# Reading a nanobody interface with an N-acetyltransferase

The target, an N-acetyltransferase from Muribaculaceae (possibly one domain of it): MIIQEQKWANHTRILIVDEYASVQLEIFDKPQFGSLNITAFIYNLWTDPDHRRKGYAKRMLAAAEREAASHGQSSVFLDWNLKDTPQAIREWYMRNGYAEVGFNSTGDYSRLKKELNTTKR

The starting binder, a nanobody: QVQLVESVGGLVQPGDSLRLSCAASGPYIRHYSLAWFRQVPGKEREFVSHIIRDGSTLYADSVEGRFTISRDSAKRTVYLQMNTLAPEDTAAYYCAAALLQYLSSNIERFVNSWGQGTLVTVSS

Modelled complex:
Amino acid sequence: MIIQEQKWANHTRILIVDEYASVQLEIFDKPQFGSLNITAFIYNLWTDPDHRRKGYAKRMLAAAEREAASHGQSSVFLDWNLKDTPQAIREWYMRNGYAEVGFNSTGDYSRLKKELNTTKR
Amino acid sequence: QVQLVESVGGLVQPGDSLRLSCAASGPYIRHYSLAWFRQVPGKEREFVSHIIRDGSTLYADSVEGRFTISRDSAKRTVYLQMNTLAPEDTAAYYCAAALLQYLSSNIERFVNSWGQGTLVTVSS
């Protein structure tokens, strides 16, 4: 598993890549997306189509969550495509601690949130 | 981590062909899609072409039918074959890499690494 941090003008991007999967985490310097005050967003979660259902996606998601917590984030957000993704994927996110908190600006995506434990000892 | 090194561009005449190459290196480079962009001085950088892992391609309308993107994954090289060049194709050409596997003409937001750029001049 390779974890790479990239500094951009208004955000930090964290690339997490493995043999069969990848994910990106974006940590914004200023809150994004209106009233939700989003500062940590997970996007481009991808698993090799020939190696799905082998835990690679869960491992990538967990890695992005740990990186967000290590950067002082108390929660993470992601968008889930309502039309292109099976209902089992929505249920999978729920089992991993995500809750629906709204929709993106076009209404094509459900917006999910997970609370992180950044300070618990 | 991912590094991109573009070939030398050139000065050509209208109607000529030119092939650009970009050597892409780094861990898990096969998970990166590759793209070409171009920028005319004083203008915003514009999308030219995108290729993803499965070999699927996308082109800007202004170059479709004249330009071809291809990838030699064994050598980690992406190419841009530019045919029927015209003065409006004069620009700095940039290779780009993004950690995503869907085609998009709006990929620039997701680009993780850029090449240094190479100048292509088509004389008028």

The site spans target strands carrying hydrophobic Ile2, Leu15 and Val17, and loops carrying Trp46 and acidic Glu19 and Asp48. Numbering runs sequentially along each chain, with no antibody scheme. All structures and binding outcomes here are computed predictions; none is measured.

## Pro27 to Tyr

Pro27, in the binder's CDR1 loop, rests against target Ile2. Could Tyr give a tighter hold?

No, the predicted hold stays similar, and Pro27 remains. Tyr meets the same Ile2, so its larger ring apparently adds little.

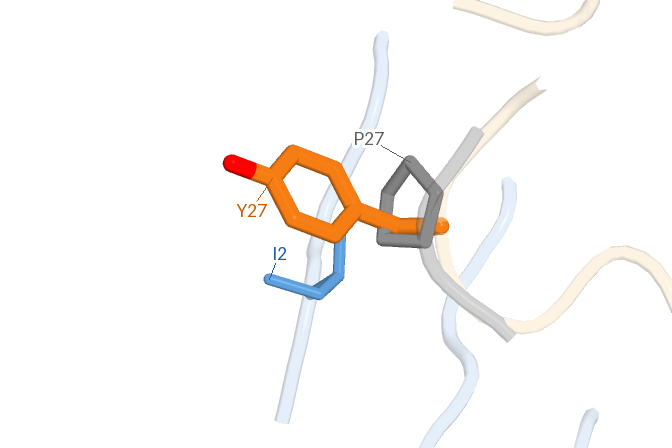
Pro27 to Tyr beside target Ile2, with the old side chain gray, the new one orange and target residues blue. Each close-up shows one of several predicted models, with close polar atoms joined by dashes; the text counts only contacts that most of the models share.

## His31 to Val

His31 in CDR1 touches target Val17 and Trp46 and hydrogen-bonds to the backbone of Asp18 and Glu19. How does a Val variant compare?

It is predicted to bind more tightly and becomes the best design so far. Val keeps only the Val17 and Trp46 contacts, while binder Arg30 loses its salt bridge to target Glu19, and binder Asn112 a hydrogen bond to target Gln6. A compact, nonpolar side chain may suit this spot well enough to outweigh those losses.

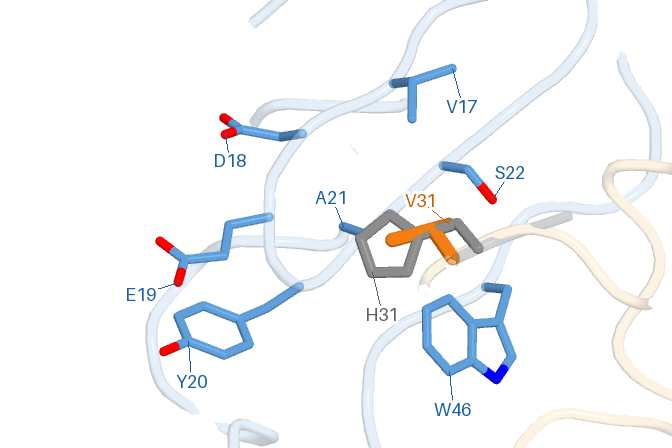
His31 to Val near target Val17, Asp18, Glu19 and Trp46.

## Tyr32 to Glu

Tyr32 in CDR1 leans on target Val17. Does Glu reduce affinity?

Yes, predicted affinity falls sharply, so Tyr32 stays. No reliable binding arrangement emerges, perhaps because a carboxylate is costly to bury against a hydrophobic surface.

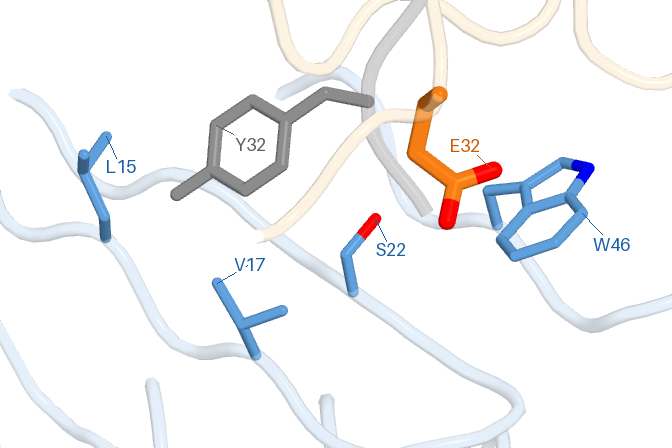
Tyr32 to Glu, overlaid on the earlier pose, with target Leu15, Val17, Ser22 and Trp46.

## Tyr28 to Gly

Tyr28 in CDR1 lies across target Ile2, Val17, Asp18 and Glu19. Would Gly make a stronger or a weaker candidate?

Weaker, by prediction, and Tyr28 is retained. Gly only grazes Ile2 and Val17, and binder Leu99 loses its backbone hydrogen bond to target Gln24. The ring's broad coverage probably matters.

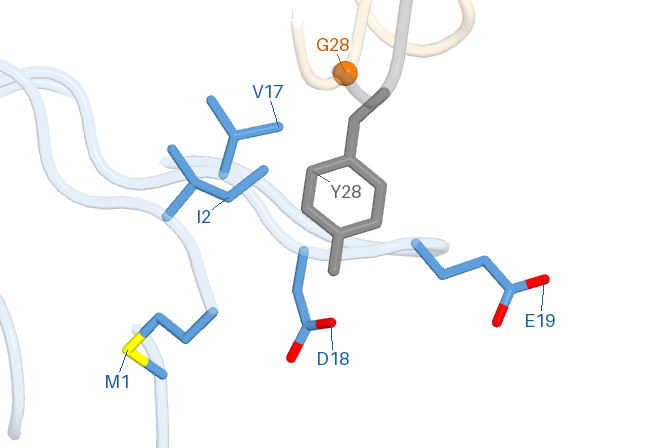
Tyr28 to Gly with target Ile2, Val17, Asp18 and Glu19.

## Gln101 to Ile

Gln101 in CDR3 sits against target Trp46. Could Ile tighten the hold?

No, the modelled hold is looser, so Gln101 stays. Ile touches target Asn44 and Trp46. Binder Arg53 trades its salt bridge with target Asp48 for a hydrogen bond to Ser22, and binder Leu99 loses its backbone bond to target Gln24. The branched side chain may unsettle neighbouring contacts.

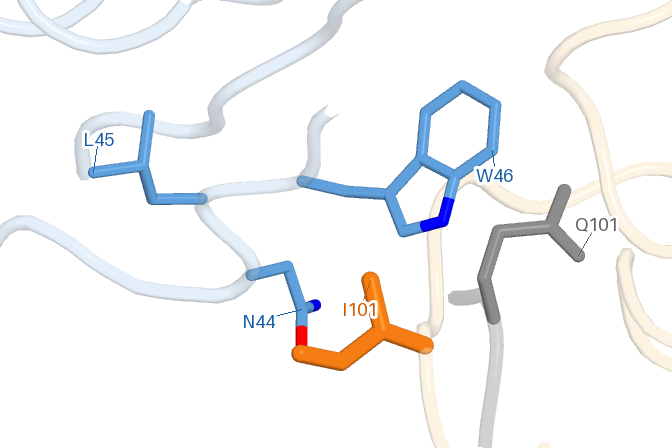
Gln101 to Ile beside target Asn44, Leu45 and Trp46.

## Arg53 to Lys

Arg53 in CDR2 contacts target Trp46 and forms a salt bridge with Asp48. How does a Lys variant compare with the best design so far?

It is expected to bind about as well, and the replacement is not adopted. Lys preserves both interactions, which likely explains the tie, although binder Leu99 loses contact with target Gln24.

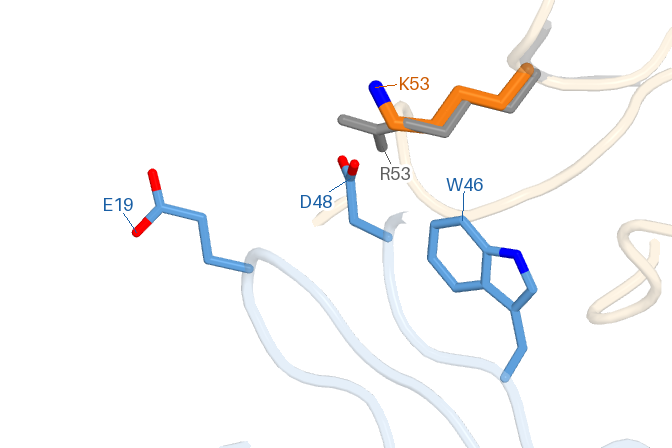
Arg53 to Lys with target Glu19, Trp46 and Asp48.

## Val31 to Lys

Binder Val31 nestles against target Val17 and Trp46. Does Lys lower affinity?

Yes, computed affinity drops steeply, and Val31 is kept. The variant has no convincing bound position. Despite acidic target residues nearby, a long, charged side chain seems ill suited to this nonpolar spot.

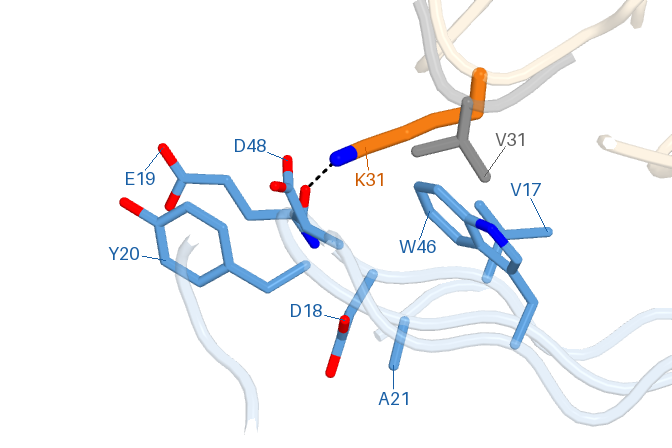
Val31 to Lys among target Val17, Asp18, Glu19, Trp46 and Asp48.

## Leu99 to Tyr

Leu99 in CDR3 contacts target Leu15, Val17, Ser22 and Gln24, and its backbone hydrogen-bonds to Gln24 and Asn44. Would Tyr make a stronger or a weaker binder?

Much weaker, the prediction suggests, so Leu99 remains. The complex cannot be modelled confidently, possibly because the ring is too bulky for the space.

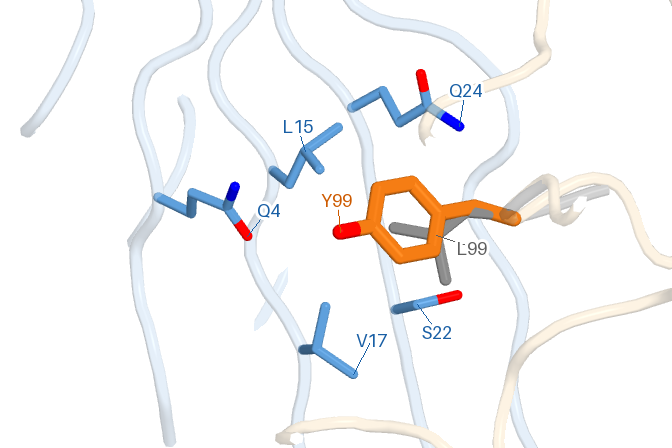
Leu99 to Tyr, overlaid on the earlier pose, with target Leu15, Val17, Ser22 and Gln24.

## Leu100 to Ile

Leu100 in CDR3 just brushes target Asn44. Could Ile improve the grip?

No, the predicted grip is about the same, and Leu100 stays. Ile makes the same glancing contact, so the difference in shape probably matters little.

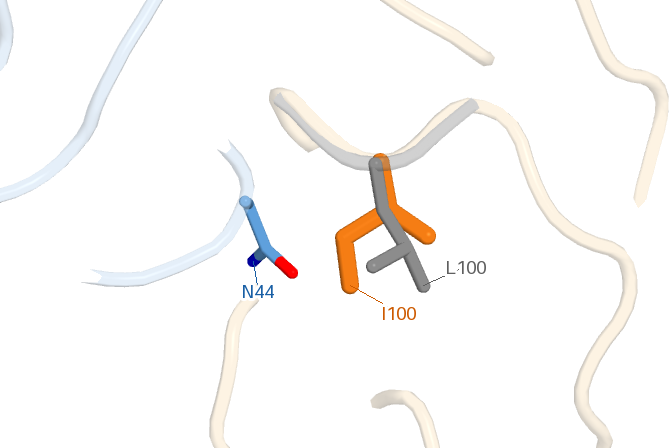
Leu100 to Ile beside target Asn44.

## Tyr28 to Asp

Binder Tyr28 covers target Ile2, Val17, Asp18 and Glu19. How does the design fare with Asp there?

It is predicted to bind far more weakly, and Tyr28 is kept. No dependable complex emerges. Asp removes the ring and brings negative charge toward two acidic residues, likely adding repulsion to lost packing.

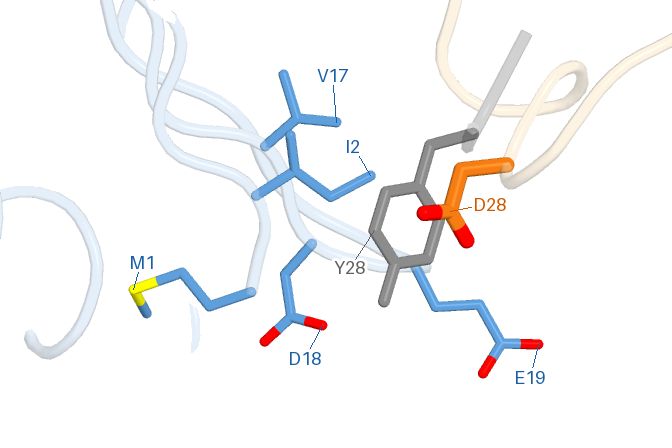
Tyr28 to Asp with target Ile2, Val17, Asp18 and Glu19.

## Arg53 to Pro

Binder Arg53 still touches target Trp46 and pairs with Asp48. Does Pro reduce affinity?

No, predicted affinity increases, and Pro53 joins Val31 in the best design so far. Pro makes no consistent target contact at this step. Binder Gln101 gains a hydrogen bond to target Ser22, and binder Phe110 reaches target Asn44, while binder Gln1 and Leu99 leave target Gln4 and Ser22, respectively. The benefit may be indirect, with Pro letting the loops settle in a way that long Arg and Lys do not.

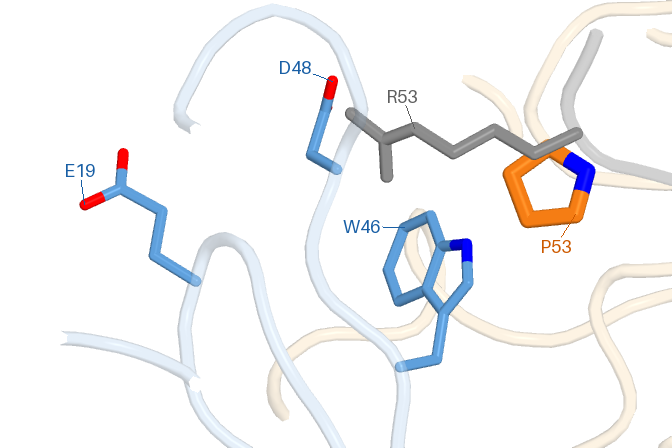
Arg53 to Pro with target Glu19, Trp46 and Asp48.

## Asn112 to Gln

Asn112 in CDR3 touches target Leu15, and its backbone hydrogen-bonds to target Gln6. Would Gln make a stronger or a weaker candidate?

Far weaker, as modelled, so Asn112 stays. Gln keeps the Leu15 contact but bonds to Gln6 through its side chain instead. Binder Tyr32, Leu99 and Arg109 lose their respective links to target Val17, Asn44 and Glu26, though CDR1 gains contacts with target Met1 and Tyr20. The extra methylene may shift the whole interface.

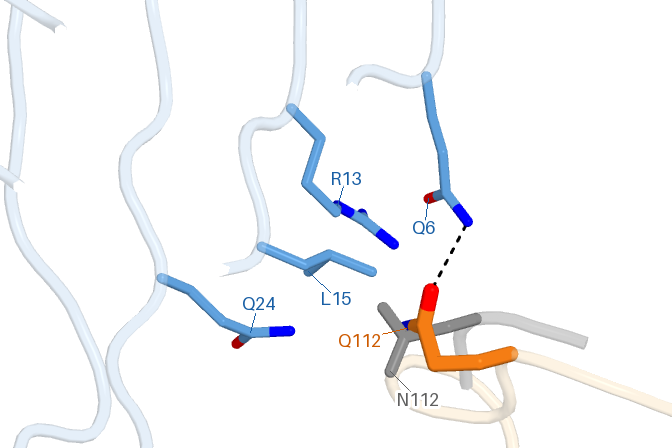
Asn112 to Gln near target Gln6, Arg13, Leu15 and Gln24.

## Gln101 to Asn

Binder Gln101 now hydrogen-bonds to target Ser22 while touching Trp46. Could Asn give a tighter hold?

No, the computed hold loosens, and Gln101 remains. Asn keeps Trp46 but seems too short to bond to Ser22. Binder Phe110 also loses target Asn44, although binder Leu99 regains target Ser22.

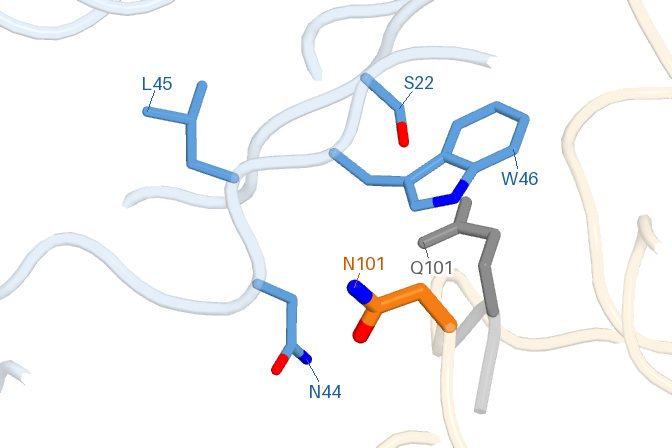
Gln101 to Asn with target Ser22, Asn44 and Trp46.

## Tyr28 to Pro

Binder Tyr28 still spans target Ile2, Val17, Asp18 and Glu19. How does a Pro variant compare?

Its predicted binding is much weaker, so Tyr28 stays. Pro keeps those contacts except Ile2, and binder Arg109 loses both its salt bridge to target Glu26 and its proximity to like-charged Arg13. These changes hardly explain so large a drop; proline's rigid backbone may also strain CDR1.

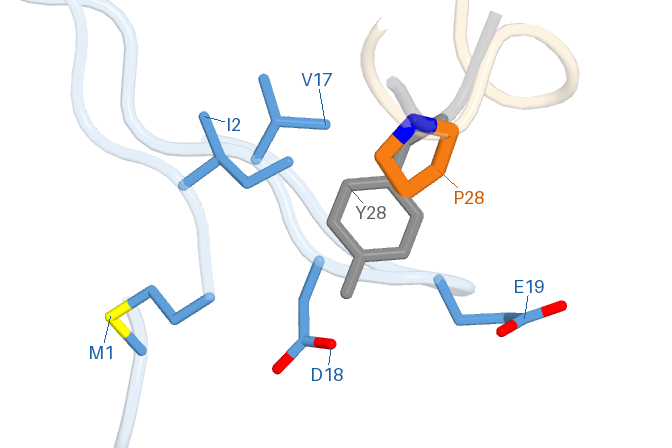
Tyr28 to Pro with target Ile2, Val17, Asp18 and Glu19.

## Leu99 to Phe

Binder Leu99 now rests on target Leu15 and Val17, with its backbone bonded to Asn44. Does Phe cost affinity?

Yes, the predicted loss is large, and Leu99 is retained. As with Tyr, no trustworthy bound arrangement appears, suggesting that the trouble lies in the ring's bulk, with or without a hydroxyl.

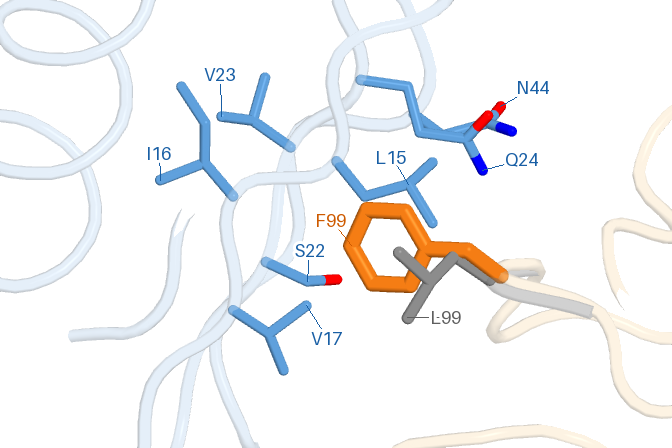
Leu99 to Phe, overlaid on the earlier pose, with target Leu15, Val17, Ser22, Gln24 and Asn44.

## Tyr102 to Lys

Tyr102 in CDR3 only skims target Asn44. Would Lys make a stronger or a weaker candidate?

Stronger, by prediction, and the replacement is carried forward. Lys lightly touches target Tyr109, and binder Leu99 regains target Ser22. These small contact changes do not clearly explain the gain.

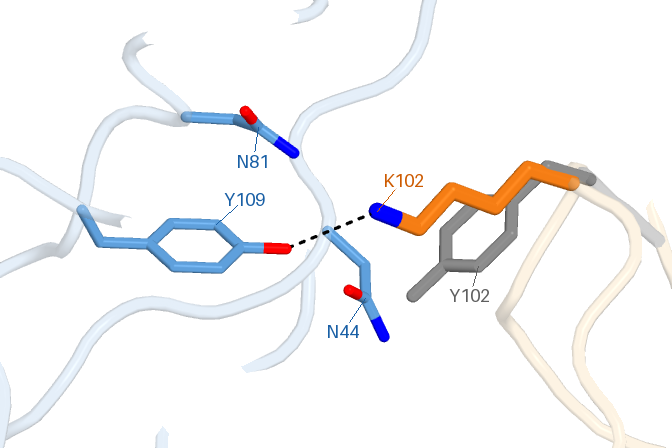
Tyr102 to Lys with target Asn44, Asn81 and Tyr109.

## What this target wants from a binder

The overall best design combines His31 to Val, Arg53 to Pro and Tyr102 to Lys: QVQLVESVGGLVQPGDSLRLSCAASGPYIRVYSLAWFRQVPGKEREFVSHIIPDGSTLYADSVEGRFTISRDSAKRTVYLQMNTLAPEDTAAYYCAAALLQKLSSNIERFVNSWGQGTLVTVSS

It is predicted to bind far better than the start. In its confidently modelled interface, binder Pro53 touches target Trp46, and binder Arg30 forms a salt bridge with target Asp48.

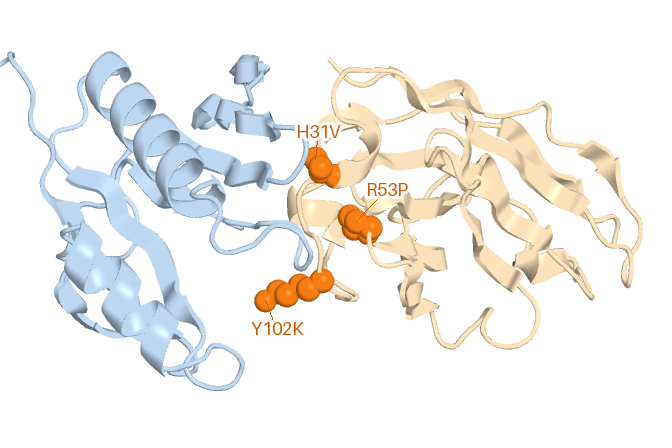
The final complex, with the target pale blue, the binder pale orange and side chains that differ from the start as orange spheres.

The predictions favor well-fitted coverage of target Ile2, Leu15, Val17 and Trp46. On the binder, that means aromatic Tyr28 and Tyr32, compact nonpolar Val31 and aliphatic Leu99. They also favor polar side chains of particular lengths: binder Gln101 reaching target Ser22, and binder Asn112 beside target Gln6 and Arg13.

Binder positions 27 and 100 tolerate the replacements tried, while Pro is favored at 53 and Lys at 102 despite their limited contacts. The predictions argue against Gly, Asp or Pro at 28, Lys at 31, Glu at 32, aromatic rings at 99, Ile or Asn at 101, and the longer Gln at 112.